Biochemist: The target is a CARD domain-containing protein from Cyprinidae, possibly just one domain of it: FNLYPGHEFFIKYVVHPGAEFVEKHRTELIRRVSLVEPIADDMKPLIGDEKYQTILNSETPQDKMRKLLNFLTTTKLKDKLYQSLLKNERFLAEELEYSE

The starting design is a 69-residue minibinder: QSEQEIVLEILIKEDEEEIEIVRKLMELLKDKNDPKSKAEYKKADKQLIKVQQELKKVKKELKEAKKQQ

In silico complex, binder last:
């Protein structure tokens, strides 16, 4: 693992570890996130009120998370979701990271 | 200007910034011959193509959002 000037930017802008985590663990996030509302609150400024209300109006946590994930159409939106997961679902995120 | 337009403009700015940074990273890597630097260059090239595609998509969405006003 060679480090060079700008390697931290390579990780942030090329690897996108947060987005990779979200893509890799989509199914487990849908299954295991039980309280989606705090995560949807963090994402609201990025996805807008219409999509936010669509998420809140879903009847089950699984449907809420599935809709949230479906709205994340870019790598950067997935990075933002990862940060919200670290804030609101830290133990689940750490467990999934270690199960790789 | 709608909330949707504001969000889309932020996403465009972030994609444009990433494109510039990834191009600079590729310049730093292109003259290195070790296998790790070559693999990182290839990963950066793939990411550059991906973010350019995402930028086109977001710009198209912004154009459509402006038509709705």
């Amino acid at each position: 693992f060679n480090l060079y000037p700008g390697h931290e930017f390579f990780i942030k802008y090329v690897v996108h570890p947060g987005a990779e985590f979200v893509e890799k663990h989509r199914t487990e996030l849908i299954r295991r996130v039980s309280l989606v509302e705090p995560i949807a609150d963090d994402m609201k400024p990025l996805i807008g009120d219409e999509k936010y209300q669509t998420i809140l109006n879903s009847e089950t946590p699984q449907d809420k998370m599935r809709k949230l994930l479906n709205f994340l159409t870019t790598t950067k939106l997935k990075d933002k979701l990862y940060q919200s997961l670290l804030k609101n679902e830290r133990f689940l995120a750490e467990e999934l990271e270690y199960s790789e | 200007q709608s909330e949707q337009e504001i969000v889309l403009e932020i996403l465009i700015k972030e994609d444009e910034e990433e494109i510039e940074i990834v191009r600079k990273l590729m310049e730093l890597l292109k003259d290195k011959n070790d296998p790790k630097s070559k693999a990182e260059y290839k990963k950066a090239d793939k990411q550059l193509i991906k973010v350019q595609q995402e930028l086109k998509k977001v710009k198209k969405e912004l154009k459509e959002a402006k038509k709705q006003q």

Where do they meet?

Structural biologist: The structures and outcomes here are all computed predictions, so real binding may differ. The binder lays two helices across a site that includes an aromatic-rich patch around target F9, F10, Y13 and V14, a nonpolar spot at P45 and L46, and a polar stretch from T73 to K76.

Biochemist: The first trial is V22I, in the binder's first helix. What happens?

Structural biologist: Predicted binding is about the same, so the starting design stays. Valine rests against target Y13 and V14, whereas isoleucine, though larger, only grazes them. Elsewhere, binder E3 gains contacts with target G48 and D49, while binder D15 loses its salt bridge to target K76 and binder L25 leaves target F10. These shifts may cancel out.

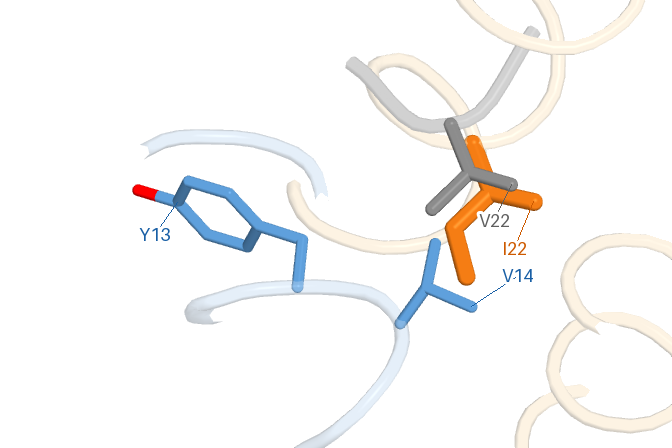
V22I beside target Y13 and V14, with the old side chain gray, the new one orange and target residues blue. The close-ups each come from a single predicted structure, whose polar contacts are dashed; some don't hold up in repeat predictions, and the text doesn't count them.

Biochemist: What about E3R with D15V, both in the first helix?

Structural biologist: The pair is predicted to impair binding severely and is dropped. Binder E3 has no steady partner, but D15 forms a salt bridge with target K76, and the variant cannot be placed reliably on the target. Losing that charge pair is a plausible cause, though the arginine may contribute.

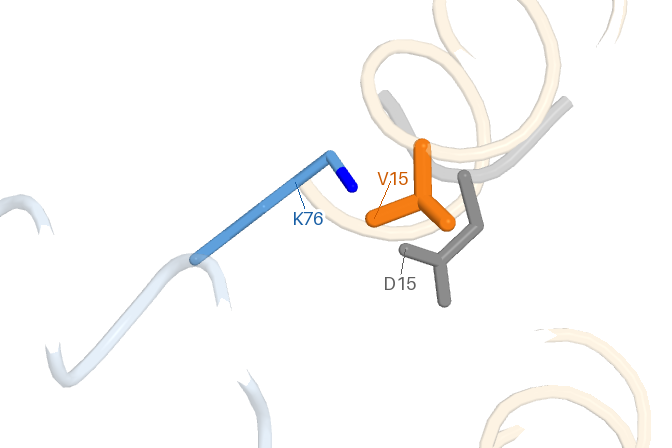
D15V near target K76, with the variant laid onto the earlier design's pose.

Biochemist: And E54D, in the second helix?

Structural biologist: The modelled interface improves, making this the best design so far. Aspartate keeps glutamate's contact with target T74 and its hydrogen bonds to T75. Binder Q4 and K57 gain hydrogen bonds to the target backbone at I47 and T73 respectively, while binder V22 and A44 lose contacts around target V14. The shorter side chain may let the helices settle differently while preserving the same polar chemistry.

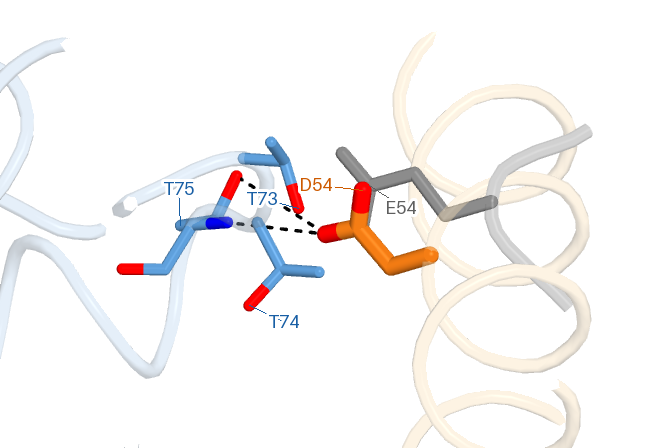
E54D with target T73, T74 and T75.

Biochemist: How do I21M and K50M, one in each helix, fare on that design?

Structural biologist: The modelled interface deteriorates sharply, and neither is kept. Binder I21 lies against target Y13, and binder K50 hydrogen-bonds to target T75; with both mutations, no dependable arrangement emerges. Methionine cannot replace lysine as a hydrogen-bond donor, which may matter, but the trial does not separate the mutations.

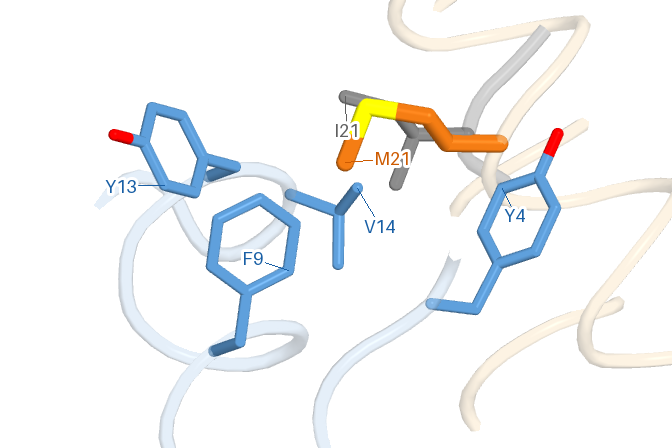
I21M among target Y4, F9, Y13 and V14.

Biochemist: What does L11F do in the first helix?

Structural biologist: It is predicted to impair binding, so leucine stays. Leucine touches target L46, and phenylalanine also reaches K76, L77 and K80. The added contacts do not explain the result, although a rigid ring may fit awkwardly beside those lysines. Touching more of the target need not help.

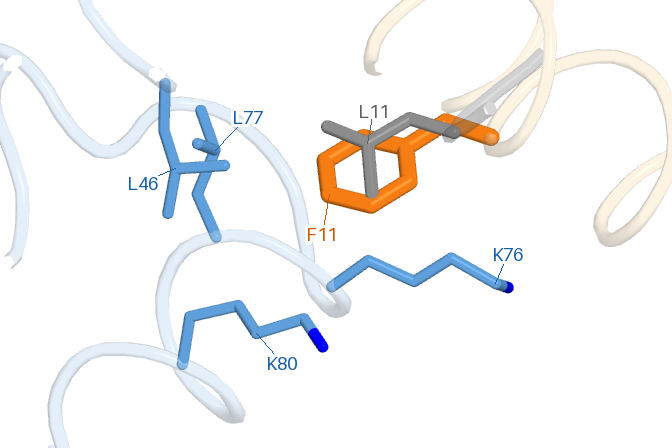
L11F with target L46, K76, L77 and K80.

Biochemist: What comes of I21G in the first helix with Q47N in the second?

Structural biologist: Together they are predicted to improve binding, and both carry forward. Binder N47 keeps the contact with target V14 and exchanges glutamine's hydrogen bond to target H16 for one to the Y13 backbone. Glycine gives up most of isoleucine's contact with target Y13, but binder V22 now meets that ring. The new bond and repacking may outweigh glycine's usual cost to a helix, though neither mutation can be credited alone.

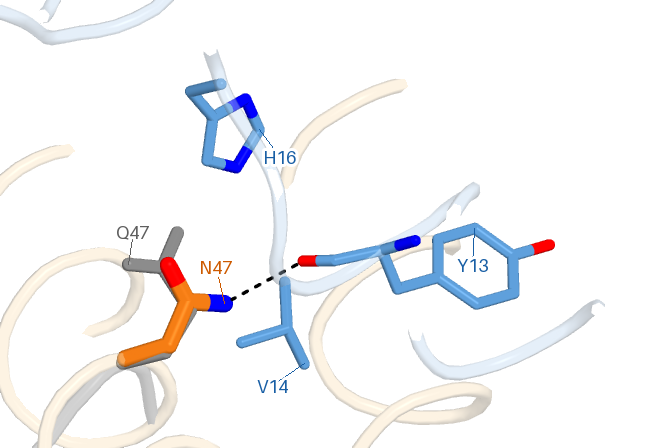
Q47N with target Y13, V14 and H16.

Biochemist: And E18Q in the first helix, with Q68K at the end of the second?

Structural biologist: They are predicted to impair binding greatly and are discarded. Binder Q18 still touches target Y13 and hydrogen-bonds to H16, and it adds a bond to the Y13 backbone, but the salt bridge to target K76 becomes a hydrogen bond. Binder K68 forms a salt bridge with target E50, which glutamine only brushes. My inference is that the charge facing K76 matters more than these gains, though the mutations are not tested apart.

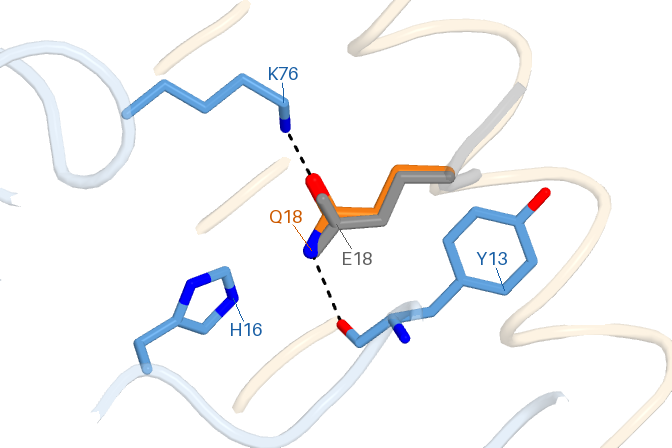
E18Q with target Y13, H16 and K76.

Biochemist: How does K57A, in the second helix, compare?

Structural biologist: The modelled interface deteriorates, so lysine is retained. It hydrogen-bonds to the backbone of target T73 and lies along T74, whereas alanine hardly reaches either. Binder V58 picks up the T74 contact, but binder L25 loses target F9, and binder E40 its bond to target Y4. Lysine's reach and donor group both seem useful here.

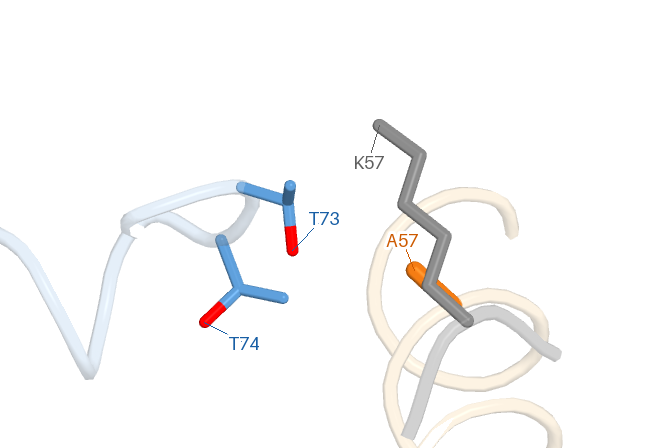
K57A beside target T73 and T74.

Biochemist: What about the first-helix neighbours E14Q and D15P?

Structural biologist: This trial is predicted to impair binding badly, and the best design so far stands. Binder E14 leans on target K76 and binder D15 pairs with its charge; the variant has no trustworthy bound position. Both acids disappear, and proline tends to disrupt helices, so either charge or shape could be responsible.

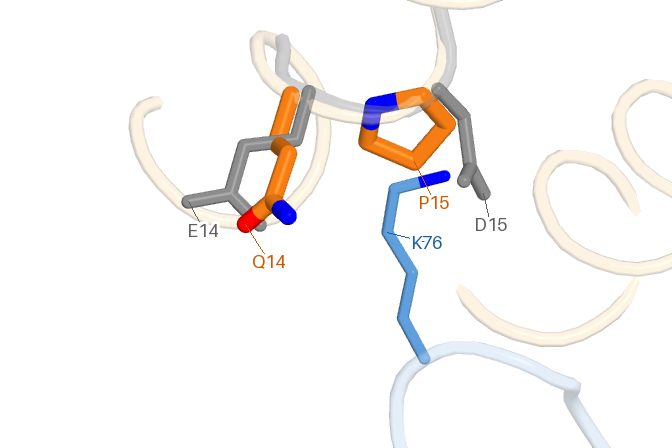
E14Q and D15P near target K76, with the variant laid onto the earlier design's pose.

Biochemist: What follows from Q4I, near the binder's N terminus?

Structural biologist: The modelled interface deteriorates greatly, and the mutation is rejected. Glutamine hydrogen-bonds to the backbone of target I47 and touches G48. Isoleucine contacts target L46 and I47, but its side chain cannot make that bond. Binder E3 and L11 also lose their contacts with target P45 and L46 respectively, suggesting that a polar link helps seat this end of the helix.

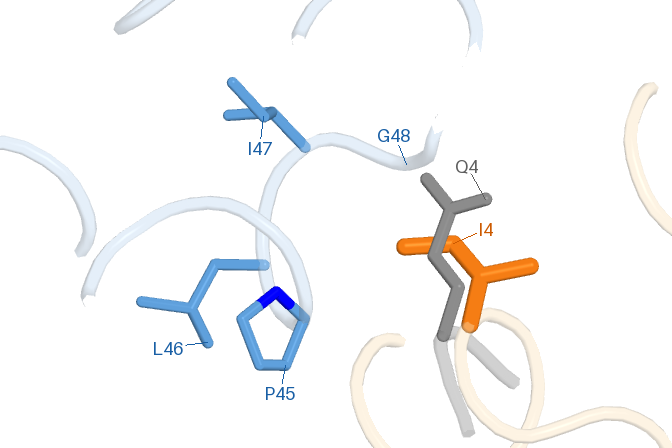
Q4I with target P45, L46, I47 and G48.

Biochemist: And V7D with L11Q, a helical turn apart?

Structural biologist: These are predicted to impair binding heavily, so both are left behind. Binder V7 covers target P45 and L46, and binder L11 meets target L46 and L77. With the replacements, the binder's placement becomes uncertain. Charged or polar groups probably suit this greasy surface poorly, because burying them sacrifices their interactions with water.

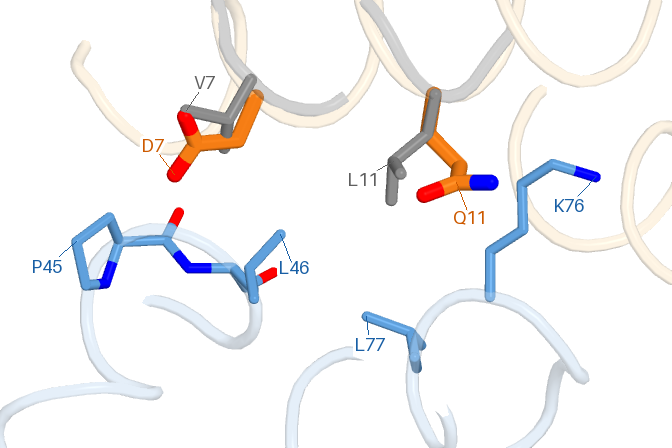
V7D and L11Q near target P45, L46, K76 and L77, with the variant laid onto the earlier design's pose.

Biochemist: How does Q4H do alongside E40M in the second helix?

Structural biologist: The modelled interface improves, and this becomes the best design so far. Binder H4 touches target I47 and G48, with its backbone partner for hydrogen bonding now P45 instead of I47. Binder M40 keeps the contact with target F10 but loses glutamate's bond and packing with Y4, which binder L29 also leaves. Histidine may preserve the polar link while methionine suits the aromatic ring, but their separate contributions are unknown.

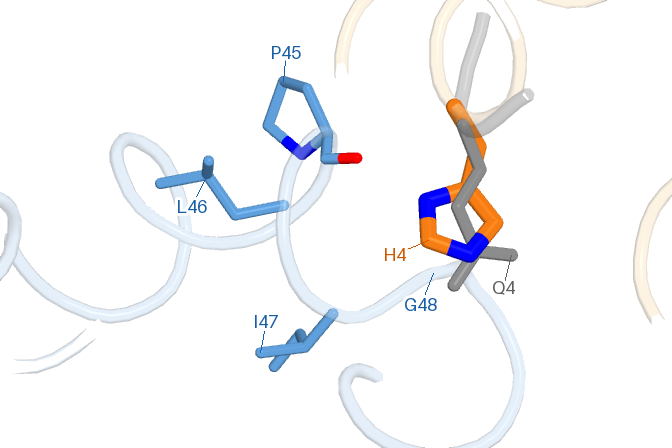
Q4H with target P45, L46, I47 and G48.

Biochemist: What does K43Q change in the second helix?

Structural biologist: Predicted binding hardly moves, and lysine stays. Both side chains lie against target F10, and glutamine also reaches V14 without evident benefit. The positive charge appears dispensable here.

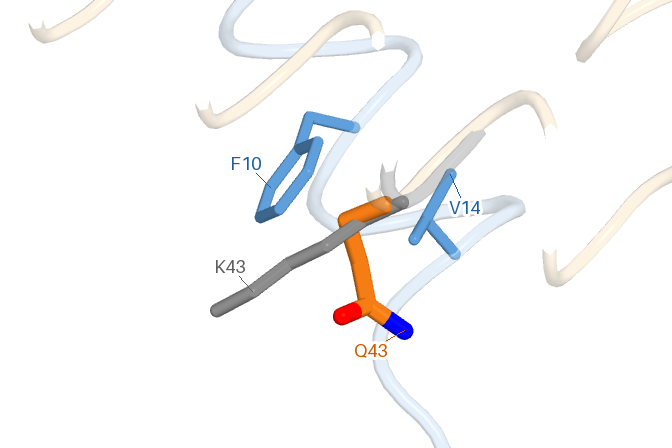
K43Q beside target F10 and V14.

Biochemist: And K24M with L28A, late in the first helix?

Structural biologist: The modelled interface holds about level, so neither is adopted. Binder M24 meets target F9 as lysine does, while alanine gives up leucine's contact with target P5. That contact may be minor, unless the mutations offset each other.

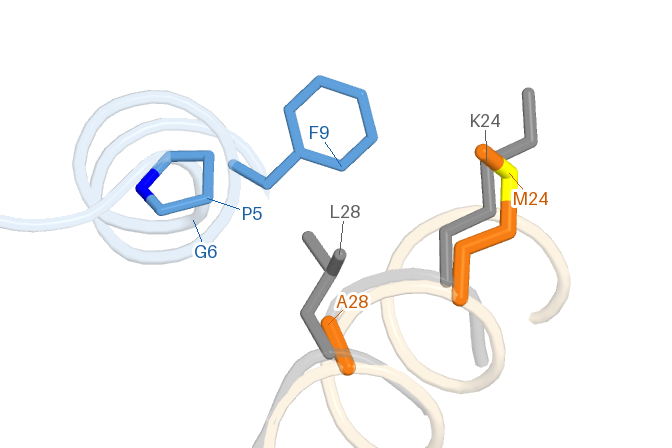
K24M and L28A with target P5, G6 and F9.

Biochemist: What about L28M with D34R, in the binder's connecting loop?

Structural biologist: Expected binding is essentially unchanged, and the pair is not kept. Binder position 28 trades target P5 for F9, perhaps an even exchange of nonpolar contacts. Neither aspartate nor arginine at binder position 34 engages the target steadily.

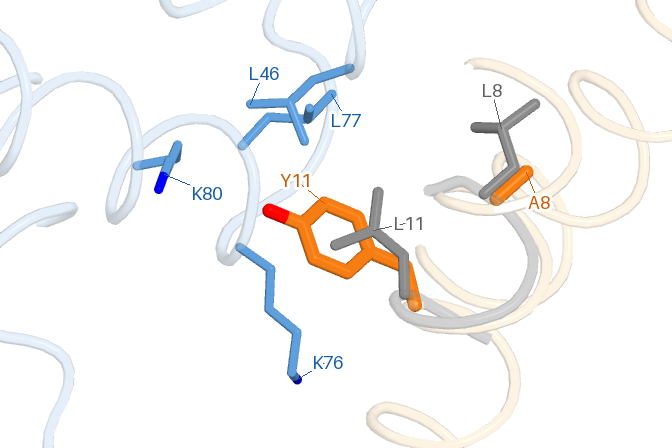
L28M among target Y4, P5, G6 and F9.

Biochemist: How do L8A and L11Y fare in the first helix?

Structural biologist: They are predicted to impair binding, so both leucines remain. Binder position 8 loses its faint contact with target L46, while tyrosine keeps L46 and extends to target K76 and L77. The hydrogen bond from binder H4 shifts from the backbone of target P45 to that of L46. The resemblance to L11F suggests that aromatic bulk fits poorly, although L8A may share responsibility.

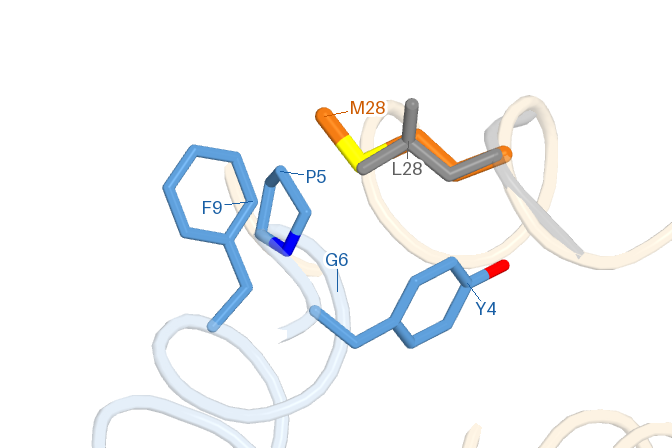
L8A and L11Y with target L46, K76, L77 and K80.

Biochemist: What happens with E14M, in the same helix?

Structural biologist: The modelled interface deteriorates severely, and glutamate stays. Methionine still rests on target K76, but offers no opposite charge. Further along, binder E3 and H4 lose their hold on target P45, and H4 also leaves target I47, despite new contacts for binder E3, V7 and L11. Glutamate may help position the helix through attraction to K76, even without a direct salt bridge.

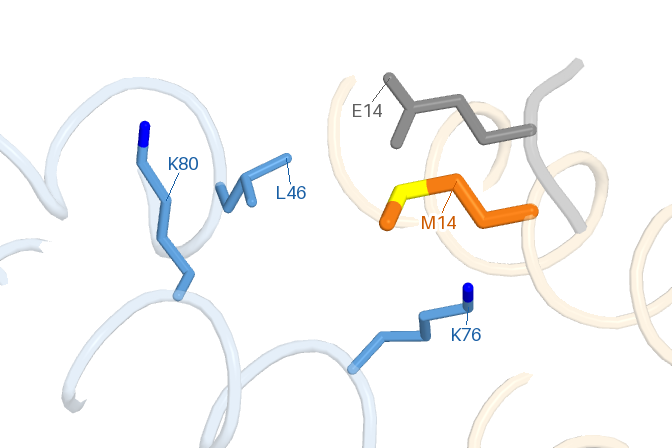
E14M with target L46, K76 and K80.

Biochemist: And K43E, in the second helix?

Structural biologist: Predicted binding stays much the same, so the best design so far is retained. Glutamate touches target F10 just as lysine does. With positive, neutral and negative residues faring alike, the contact probably depends on the methylene groups they share.

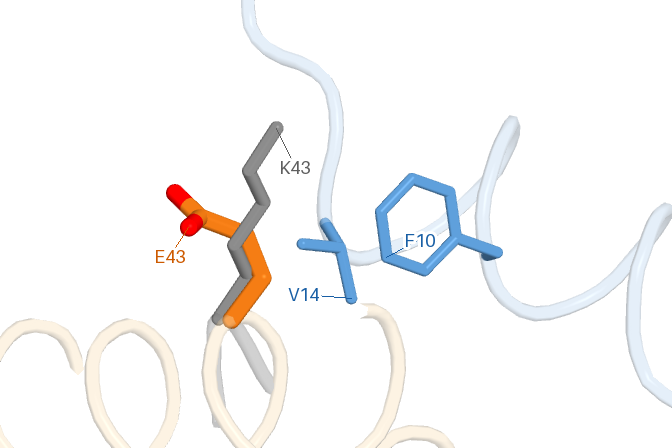
K43E beside target F10 and V14.

Biochemist: Which design is best overall?

Structural biologist: The one carrying Q4H, I21G, E40M, Q47N and E54D. It is predicted to improve binding greatly over the start, and its interface is modelled with confidence: QSEHEIVLEILIKEDEEEIEGVRKLMELLKDKNDPKSKAMYKKADKNLIKVQQDLKKVKKELKEAKKQQ

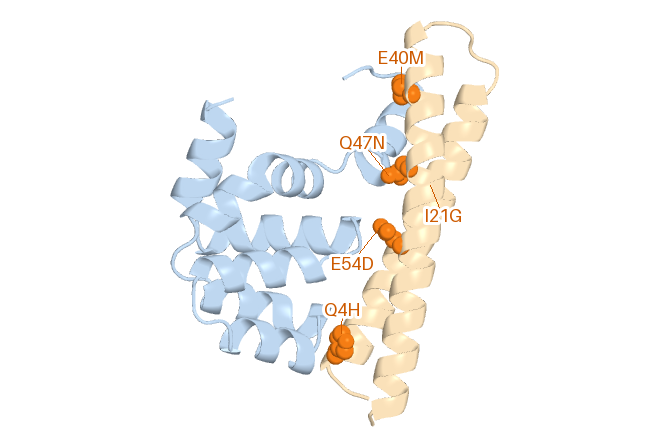
The final complex, with the target pale blue, the binder pale orange and side chains that differ from the start as orange spheres.

Biochemist: So what does this target want from a binder?

Structural biologist: The predictions favor acidic residues at binder positions 14, 15 and 18 around target K76, although only position 14 is tested alone. They favor modest aliphatic side chains, binder V7 and L11, against target P45 and L46, with a hydrogen-bonding residue at binder position 4 reaching the nearby target backbone. Along target T73 to T75, they favor polar partners: binder K50, the short acid D54 and the long donor K57.

Around the target's aromatic patch, the preferred design packs with binder V22, L25 and M40, and combines G21 with an N47 that bonds to the target backbone. Binder positions 24, 28 and 43 tolerate the substitutions tried. The predictions argue against removing the acids facing target K76, putting proline in the first helix, placing aromatics at binder position 11, making positions 7 and 11 polar together, or swapping the hydrogen-bonding side chains at 4 and 57 for nonpolar ones.